Substitutions in a minibinder against DNA polymerase III subunit chi

The target was DNA polymerase III subunit chi from Leeia.

Target sequence: MTQVDFYSPVADKLGFALRLCQKAHTRQWRVLFWFDDVVALQHCSHQLWTRQPTSFVAHSRVDELAAADSPLLLAYAGLSPDGDLPHYDVLVNFSQDTPLPFARFARLVEMVGEDEADQLRCRTRFRYYREHGYPLQHHVLGSDA

Starting binder sequence: SDEEEYEELMRQFHDLLKENPPGEPMSPEAKRELFRLVRKIIKKLRKIYGNSSNSEDRRYLRVIVSALLSELRENGIDPDSIESQ

Predicted structure:
């Protein structure tokens, strides 16, 4: 049954998620980032290229040939049809909703941002997971997380 | 060195992407520069990593090449001449 982990507060969601990717990689676990739509996915991909001037954060969309080789996958509902995903290790939620495939994953990571609307949405999803009996943990981060 | 040349090309690629935010079409000049940079970067990556005995280096090469070609496709640029190499 999916283990759900909430992290709060997260000021830089991409930075936090990339540190999680680094830790997951040492355990040979693959990570998938879940987005609301293609626009959100494209903004993340652009940031992955531009975050560090001369380095590449290895990533693929789930529909690319290199998806099977990639430690970090990017997806949203329109890109991830009802077929199988390359893995079901760790899912990181960048969307505003419960990710459609989340229950197939070993772990779901939820990040609670600093804005009020995101906090309200996260509280609603937290109640959903708790009421449906998922293993659930809430991790309170330091001020520089 | 090949690594220094790669880093300079990646810096130029990084700057080009920062100047061309997602969701906005690239000018014809920016598309030509993107193609030029991606071609040179892939050529350099294959020189640096292409004969590595380390399977992780070869996996990295496959992923970064795929991602660079995906940037061309997202901007309406046919990568076929690069993929055949």

Every structure and outcome here reflects how a computer model saw the interface, and none was measured at the bench.

Round 1 introduced V63Q and I64V together in helix 3 of the binder, and predicted affinity was far lower. V63 had rested against the target's F56, A58, D69 and S70, and the binder's I64 against F56. The new complex could not be modelled with confidence, so there were no new contacts to compare. Both substitutions took away hydrophobic surface near the target's aromatic ring, but their effects could not be separated here. The starting design remained the incumbent.

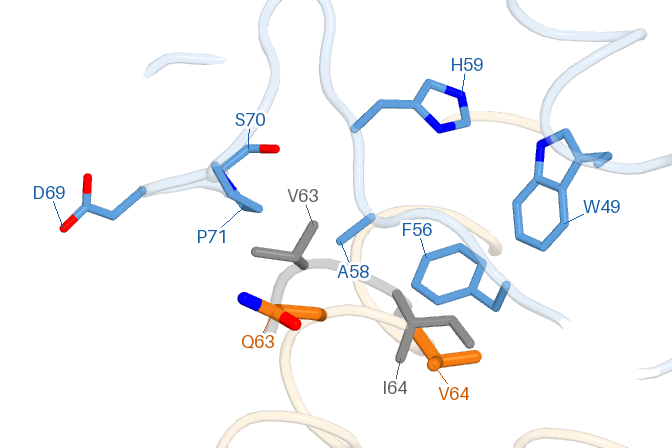
V63Q and I64V near the target's W49, F56, A58, D69 and S70, with old side chains in gray, new ones in orange and target residues in blue. Only one of the repeated predictions is pictured each time, with dashes for its possible hydrogen bonds; some don't hold up in repeat predictions, and the text doesn't count them.

Round 2 tested I64V alone, and predicted binding was reduced. Valine still touched the target's F56, but it is one carbon shorter than isoleucine and probably filled the space beside the ring less well. The loss was smaller than in round 1, suggesting that V63Q had added to the damage there. Isoleucine stayed.

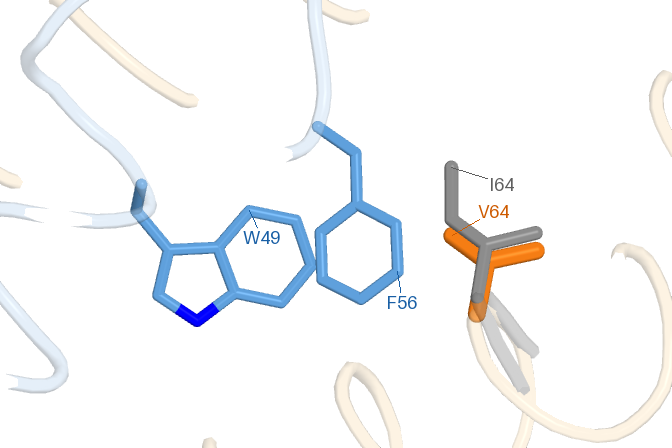
I64V with the target's W49 and F56.

In round 3, E71V in helix 3 gave higher predicted affinity. The glutamate had both lain against the target's W49 and formed a hydrogen bond with it, whereas valine kept only the packing. Shielding a carboxylate from water is costly, and a compact nonpolar group beside the indole ring may have been worth more than the bond. The E71V design became the incumbent.

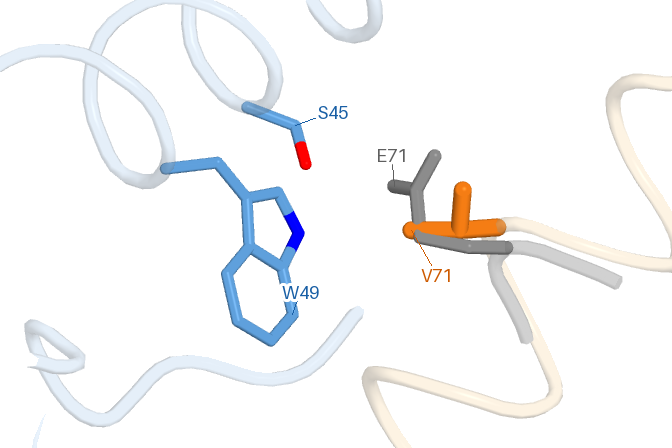
E71V with the target's S45 and W49.

Round 4 made L17I in helix 1, which was expected to hurt binding. The backbone hydrogen bond to the target's H46 survived, but the side chain left W49 for H46 and T50. Elsewhere, the binder's E7 gained contact with the target's T54, and its H14 with S55, without making up the difference. Isoleucine branches right next to the backbone, which may have suited this helical site less well than leucine's shape. The substitution was dropped.

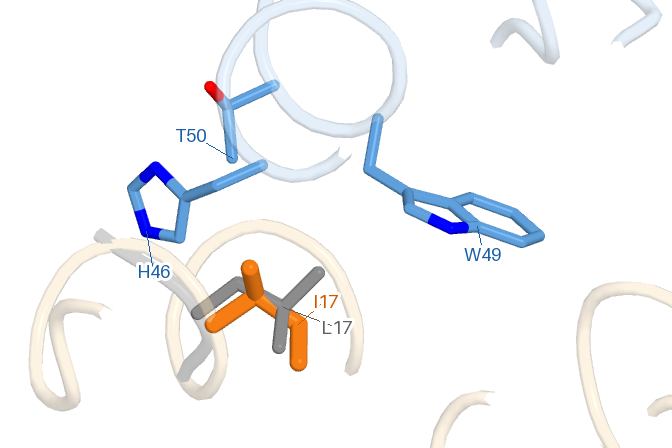
L17I with the target's H46, W49 and T50.

Round 5 combined P22Y, in the loop after helix 1, with R62A in helix 3. Predicted binding was sharply reduced. Tyrosine retained the proline's contacts with the target's H43 and H46, extended to V39 and Q42, and formed a hydrogen bond to the backbone of V39. The binder's N20 also gained a backbone hydrogen bond to H46. Alanine, however, gave up the arginine's salt bridge to the target's D69 and only grazed that residue and A66. Losing the charge pair, losing the proline's rigidity, or both could have outweighed the new contacts. Neither substitution was kept.

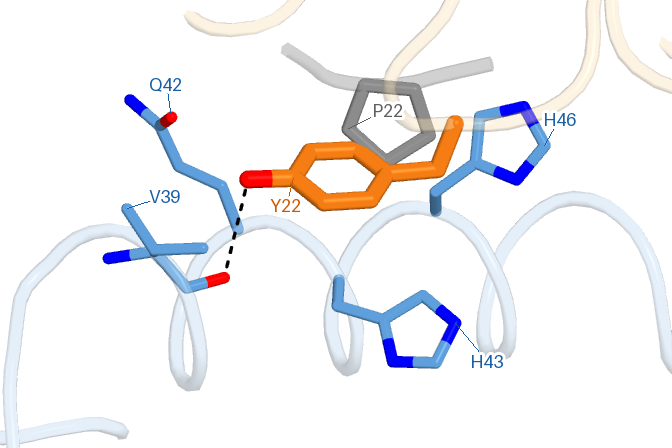
P22Y with the target's V39, Q42, H43 and H46.

Round 6 tried V63T, and predicted affinity came out much lower. Threonine is nearly the same shape as valine, with a hydroxyl in place of a methyl. It stayed against the target's A58 and S70 but lost F56 and D69. The binder's Y60 also came away from F56, and its S66 lost a hydrogen bond to the target's E64, although M10 picked up a contact with F56. Taken with round 1, this suggested that position 63 tolerated polar groups poorly. Valine was retained.

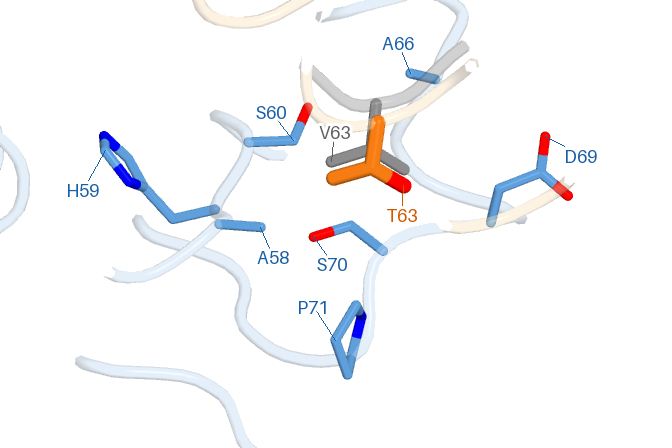
V63T among the target's A58, H59, A66, D69 and S70.

Round 7 paired K18D in helix 1 with Y60I in helix 3, a combination expected to hurt binding badly. The lysine had lain along the target's T50 and the tyrosine against F56. No reliable placement of the new binder emerged. Aspartate reverses the charge and lacks lysine's long aliphatic stem, while isoleucine removes an aromatic ring, so either might have been responsible. The incumbent stood.

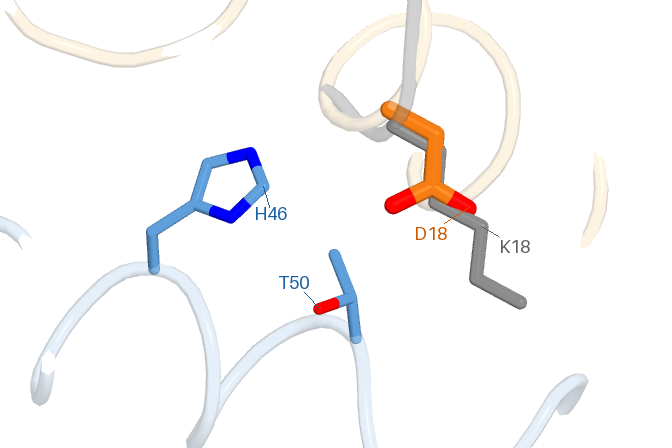
K18D with the target's H46 and T50.

In round 8, F13Y in helix 1 and V71I in helix 3 together lowered predicted affinity by a wide margin. Both positions touched the target's W49 before and after. The binder's I64 also gained contact with W49, and its H14 reached the target's S55, so the contacts did not explain the drop. An extra hydroxyl and an extra carbon might have crowded the tryptophan, but neither was tested alone. Both were discarded.

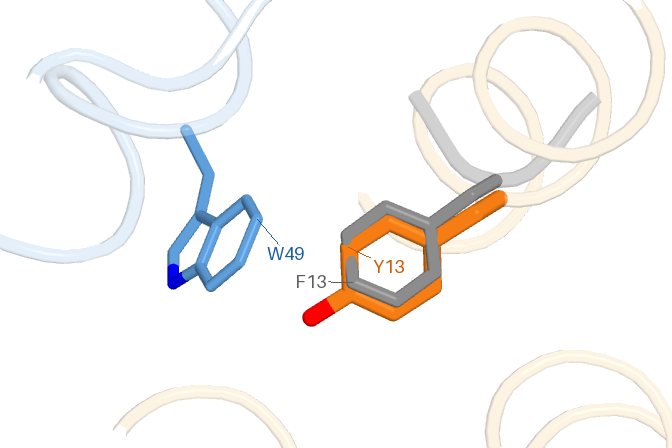
F13Y beside the target's W49.

Round 9 placed S66Y in helix 3, and predicted binding was greatly reduced. In the incumbent, this serine formed a hydrogen bond to the target's E64. Tyrosine leaned on the target's A66 instead, and the binder's Y60 lost its contact with F56. The bulky ring probably disturbed the seating of the helix as well as removing a short polar link. Serine stayed.

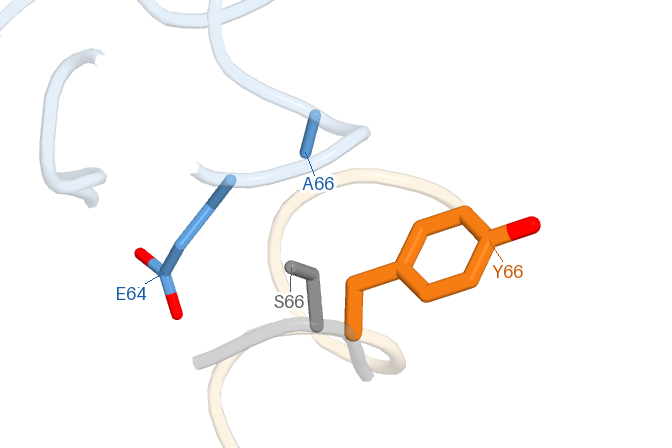
S66Y with the target's E64 and A66.

With I64L in round 10, predicted binding was essentially unchanged. Leucine held on to the target's F56 and also reached W49. The binder's S70 gained a hydrogen bond to the target's R61, while its S66 lost the one to E64. Set beside the poorer result for valine, this suggested that enough hydrophobic bulk mattered more at position 64 than the exact branching. With no clear gain, the incumbent kept isoleucine.

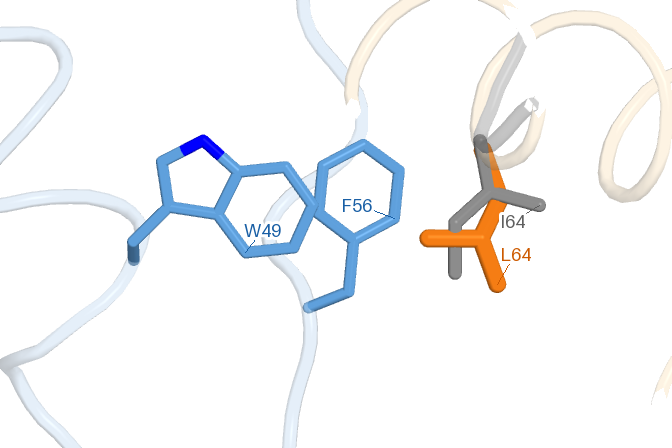
I64L with the target's W49 and F56.

Round 11 made Q85M at the binder's C-terminus, and predicted affinity stayed about level. Neither glutamine nor methionine made any lasting contact with the target, so the added hydrophobic character apparently had nothing to act on. It was not carried forward.

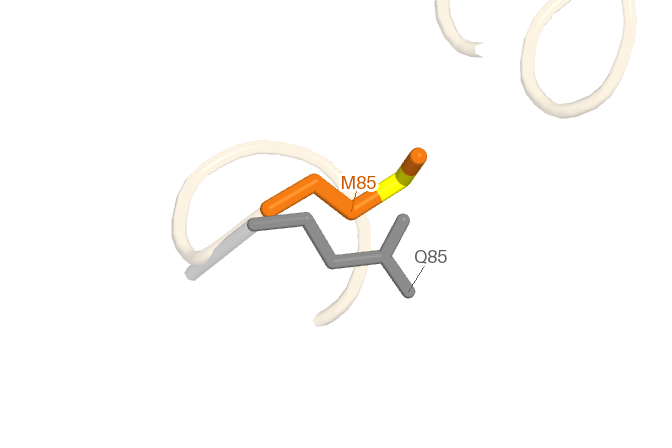
Q85M, with no target residue near enough to be drawn.

Round 12 introduced S70T in helix 3 of the binder, and predicted binding was improved. Threonine preserved the serine's hydrogen bond to the target's E64 and also packed against that residue. The binder's H14 gained contact with the target's S55, including a hydrogen bond to its backbone. The extra methyl plausibly made the fit closer while leaving the useful hydroxyl in place. S70T joined E71V in the incumbent.

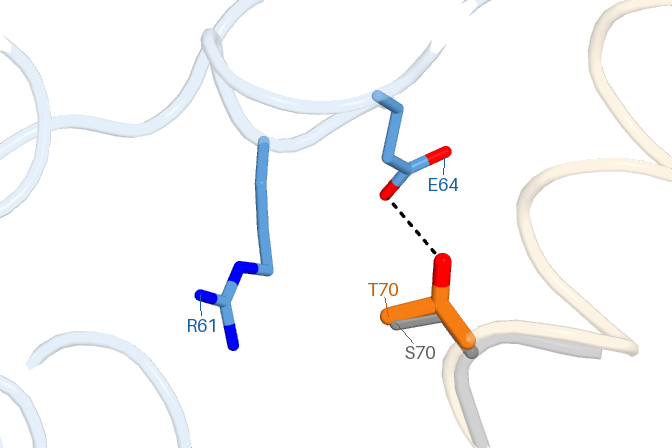
S70T with the target's R61 and E64.

In round 13, E7P in helix 1 led to lower predicted affinity. The glutamate had only brushed the target's T54, and proline made no persistent contact. Farther off, the binder's E74 lost its packing against the target's Q42. Since so little direct contact was at stake, a likely cause was distortion of the helix by proline, which cannot donate a backbone hydrogen bond. Glutamate was kept.

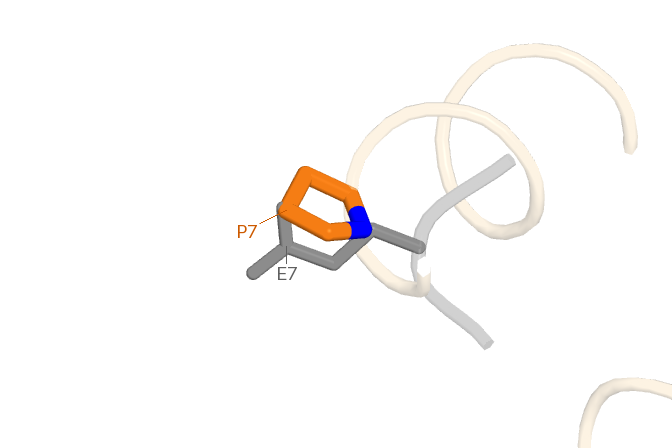
E7P, with no target residue within drawing range.

Round 14 combined M10Q in helix 1 with A67G in helix 3, and the pair was expected to help binding. Methionine had touched the target's T54, and glutamine touched both T54 and F56. Alanine had sat against the target's W49 and F56, whereas glycine only skimmed W49 and E64. The binder's Y6 and F13 now met F56, and its R11 formed a backbone-to-backbone hydrogen bond with the target's P53. The binder's H14 lost its packing on W49 and its hydrogen bonds to the backbones of W49 and Q52.

Removing the alanine's methyl may have let the target's loop settle differently between the helices, or glutamine may have suited the edge of that loop better. Neither substitution could be credited alone, and both entered the incumbent.

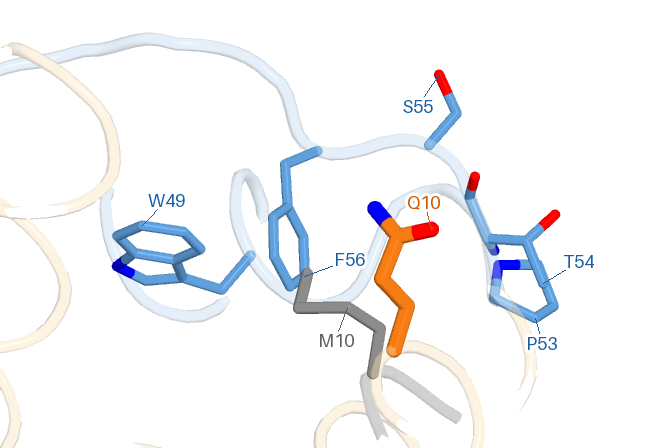
M10Q with the target's W49, P53, T54, S55 and F56.

Round 15 made R11E in helix 1 and I64K in helix 3, and predicted affinity fell steeply. Glutamate touched the target's P53 and T54, but the backbone hydrogen bond to P53 was gone, as was the contact between the binder's E7 and T54. Isoleucine 64 had by now been nestled against the target's W49, F56 and A58, and lysine made only glancing contact with these and V57. A charge in that nonpolar patch was a plausible cause, though the reversal at position 11 could also have contributed. The pair was rejected.

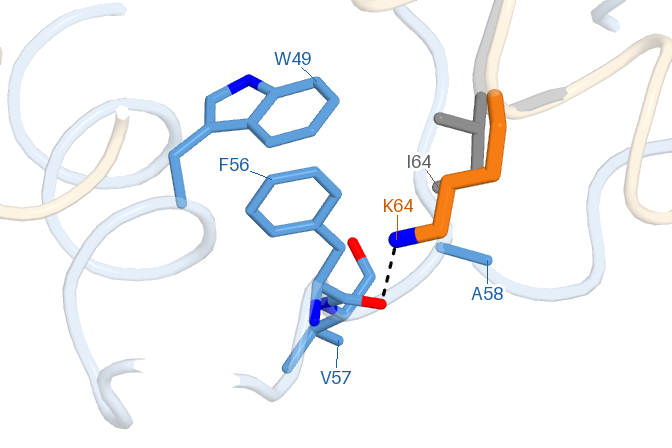
I64K with the target's W49, F56, V57 and A58.

Round 16 paired L17M in helix 1 with I41L in helix 2, leaving predicted binding about the same. Methionine kept the backbone hydrogen bond to the target's H46 and packed against that residue, in place of the leucine's contacts with W49 and T50. Position 41 touched the target's F56 with either side chain. Position 17 had also left W49 in round 4, so that loss alone did not seem to decide the outcome, although I41L might have masked an effect here. The incumbent was not replaced.

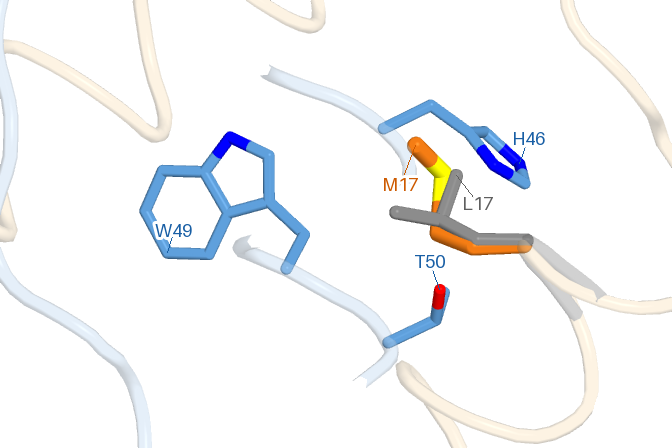
L17M with the target's H46, W49 and T50.

The best design overall was the one from round 14, carrying M10Q, A67G, S70T and E71V. Its predicted affinity was far higher than that of the starting design, and its interface was modelled with confidence.

Final binder sequence: SDEEEYEELQRQFHDLLKENPPGEPMSPEAKRELFRLVRKIIKKLRKIYGNSSNSEDRRYLRVIVSGLLTVLRENGIDPDSIESQ

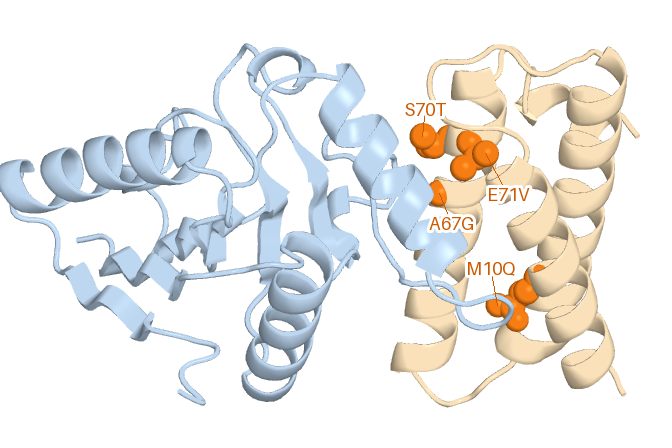
The whole final complex, with the target in pale blue, the binder in pale orange and the side chains that differ from the start as orange spheres.

The predictions favored a binder that enclosed the target's W49 and F56 with closely fitting, mostly nonpolar side chains. The binder's F13, L17, I64, L68 and V71 met W49, while Y6, Q10, F13, I41 and I64 met F56. Position 64 did best with isoleucine or leucine, position 63 with nonpolar valine, and position 71 with valine over glutamate. Glutamine at 10 and glycine at 67 were favored as a pair.

Around that core, the predictions favored small hydroxyl side chains at binder positions 66 and 70, facing the target's E64, with threonine preferred at 70. The best design also kept salt bridges from its R62 to the target's D69 and from its E74 to R61, and backbone-mediated hydrogen bonds to the target's H46, T50 and P53, though their separate worth was not tested. The predictions argued against a polar residue at binder position 63, a smaller one at 64, a bulky ring at 66, isoleucine at 17 and proline at 7. On the evidence of paired substitutions only, they also discouraged a charge at 64 and extra bulk around the target's W49.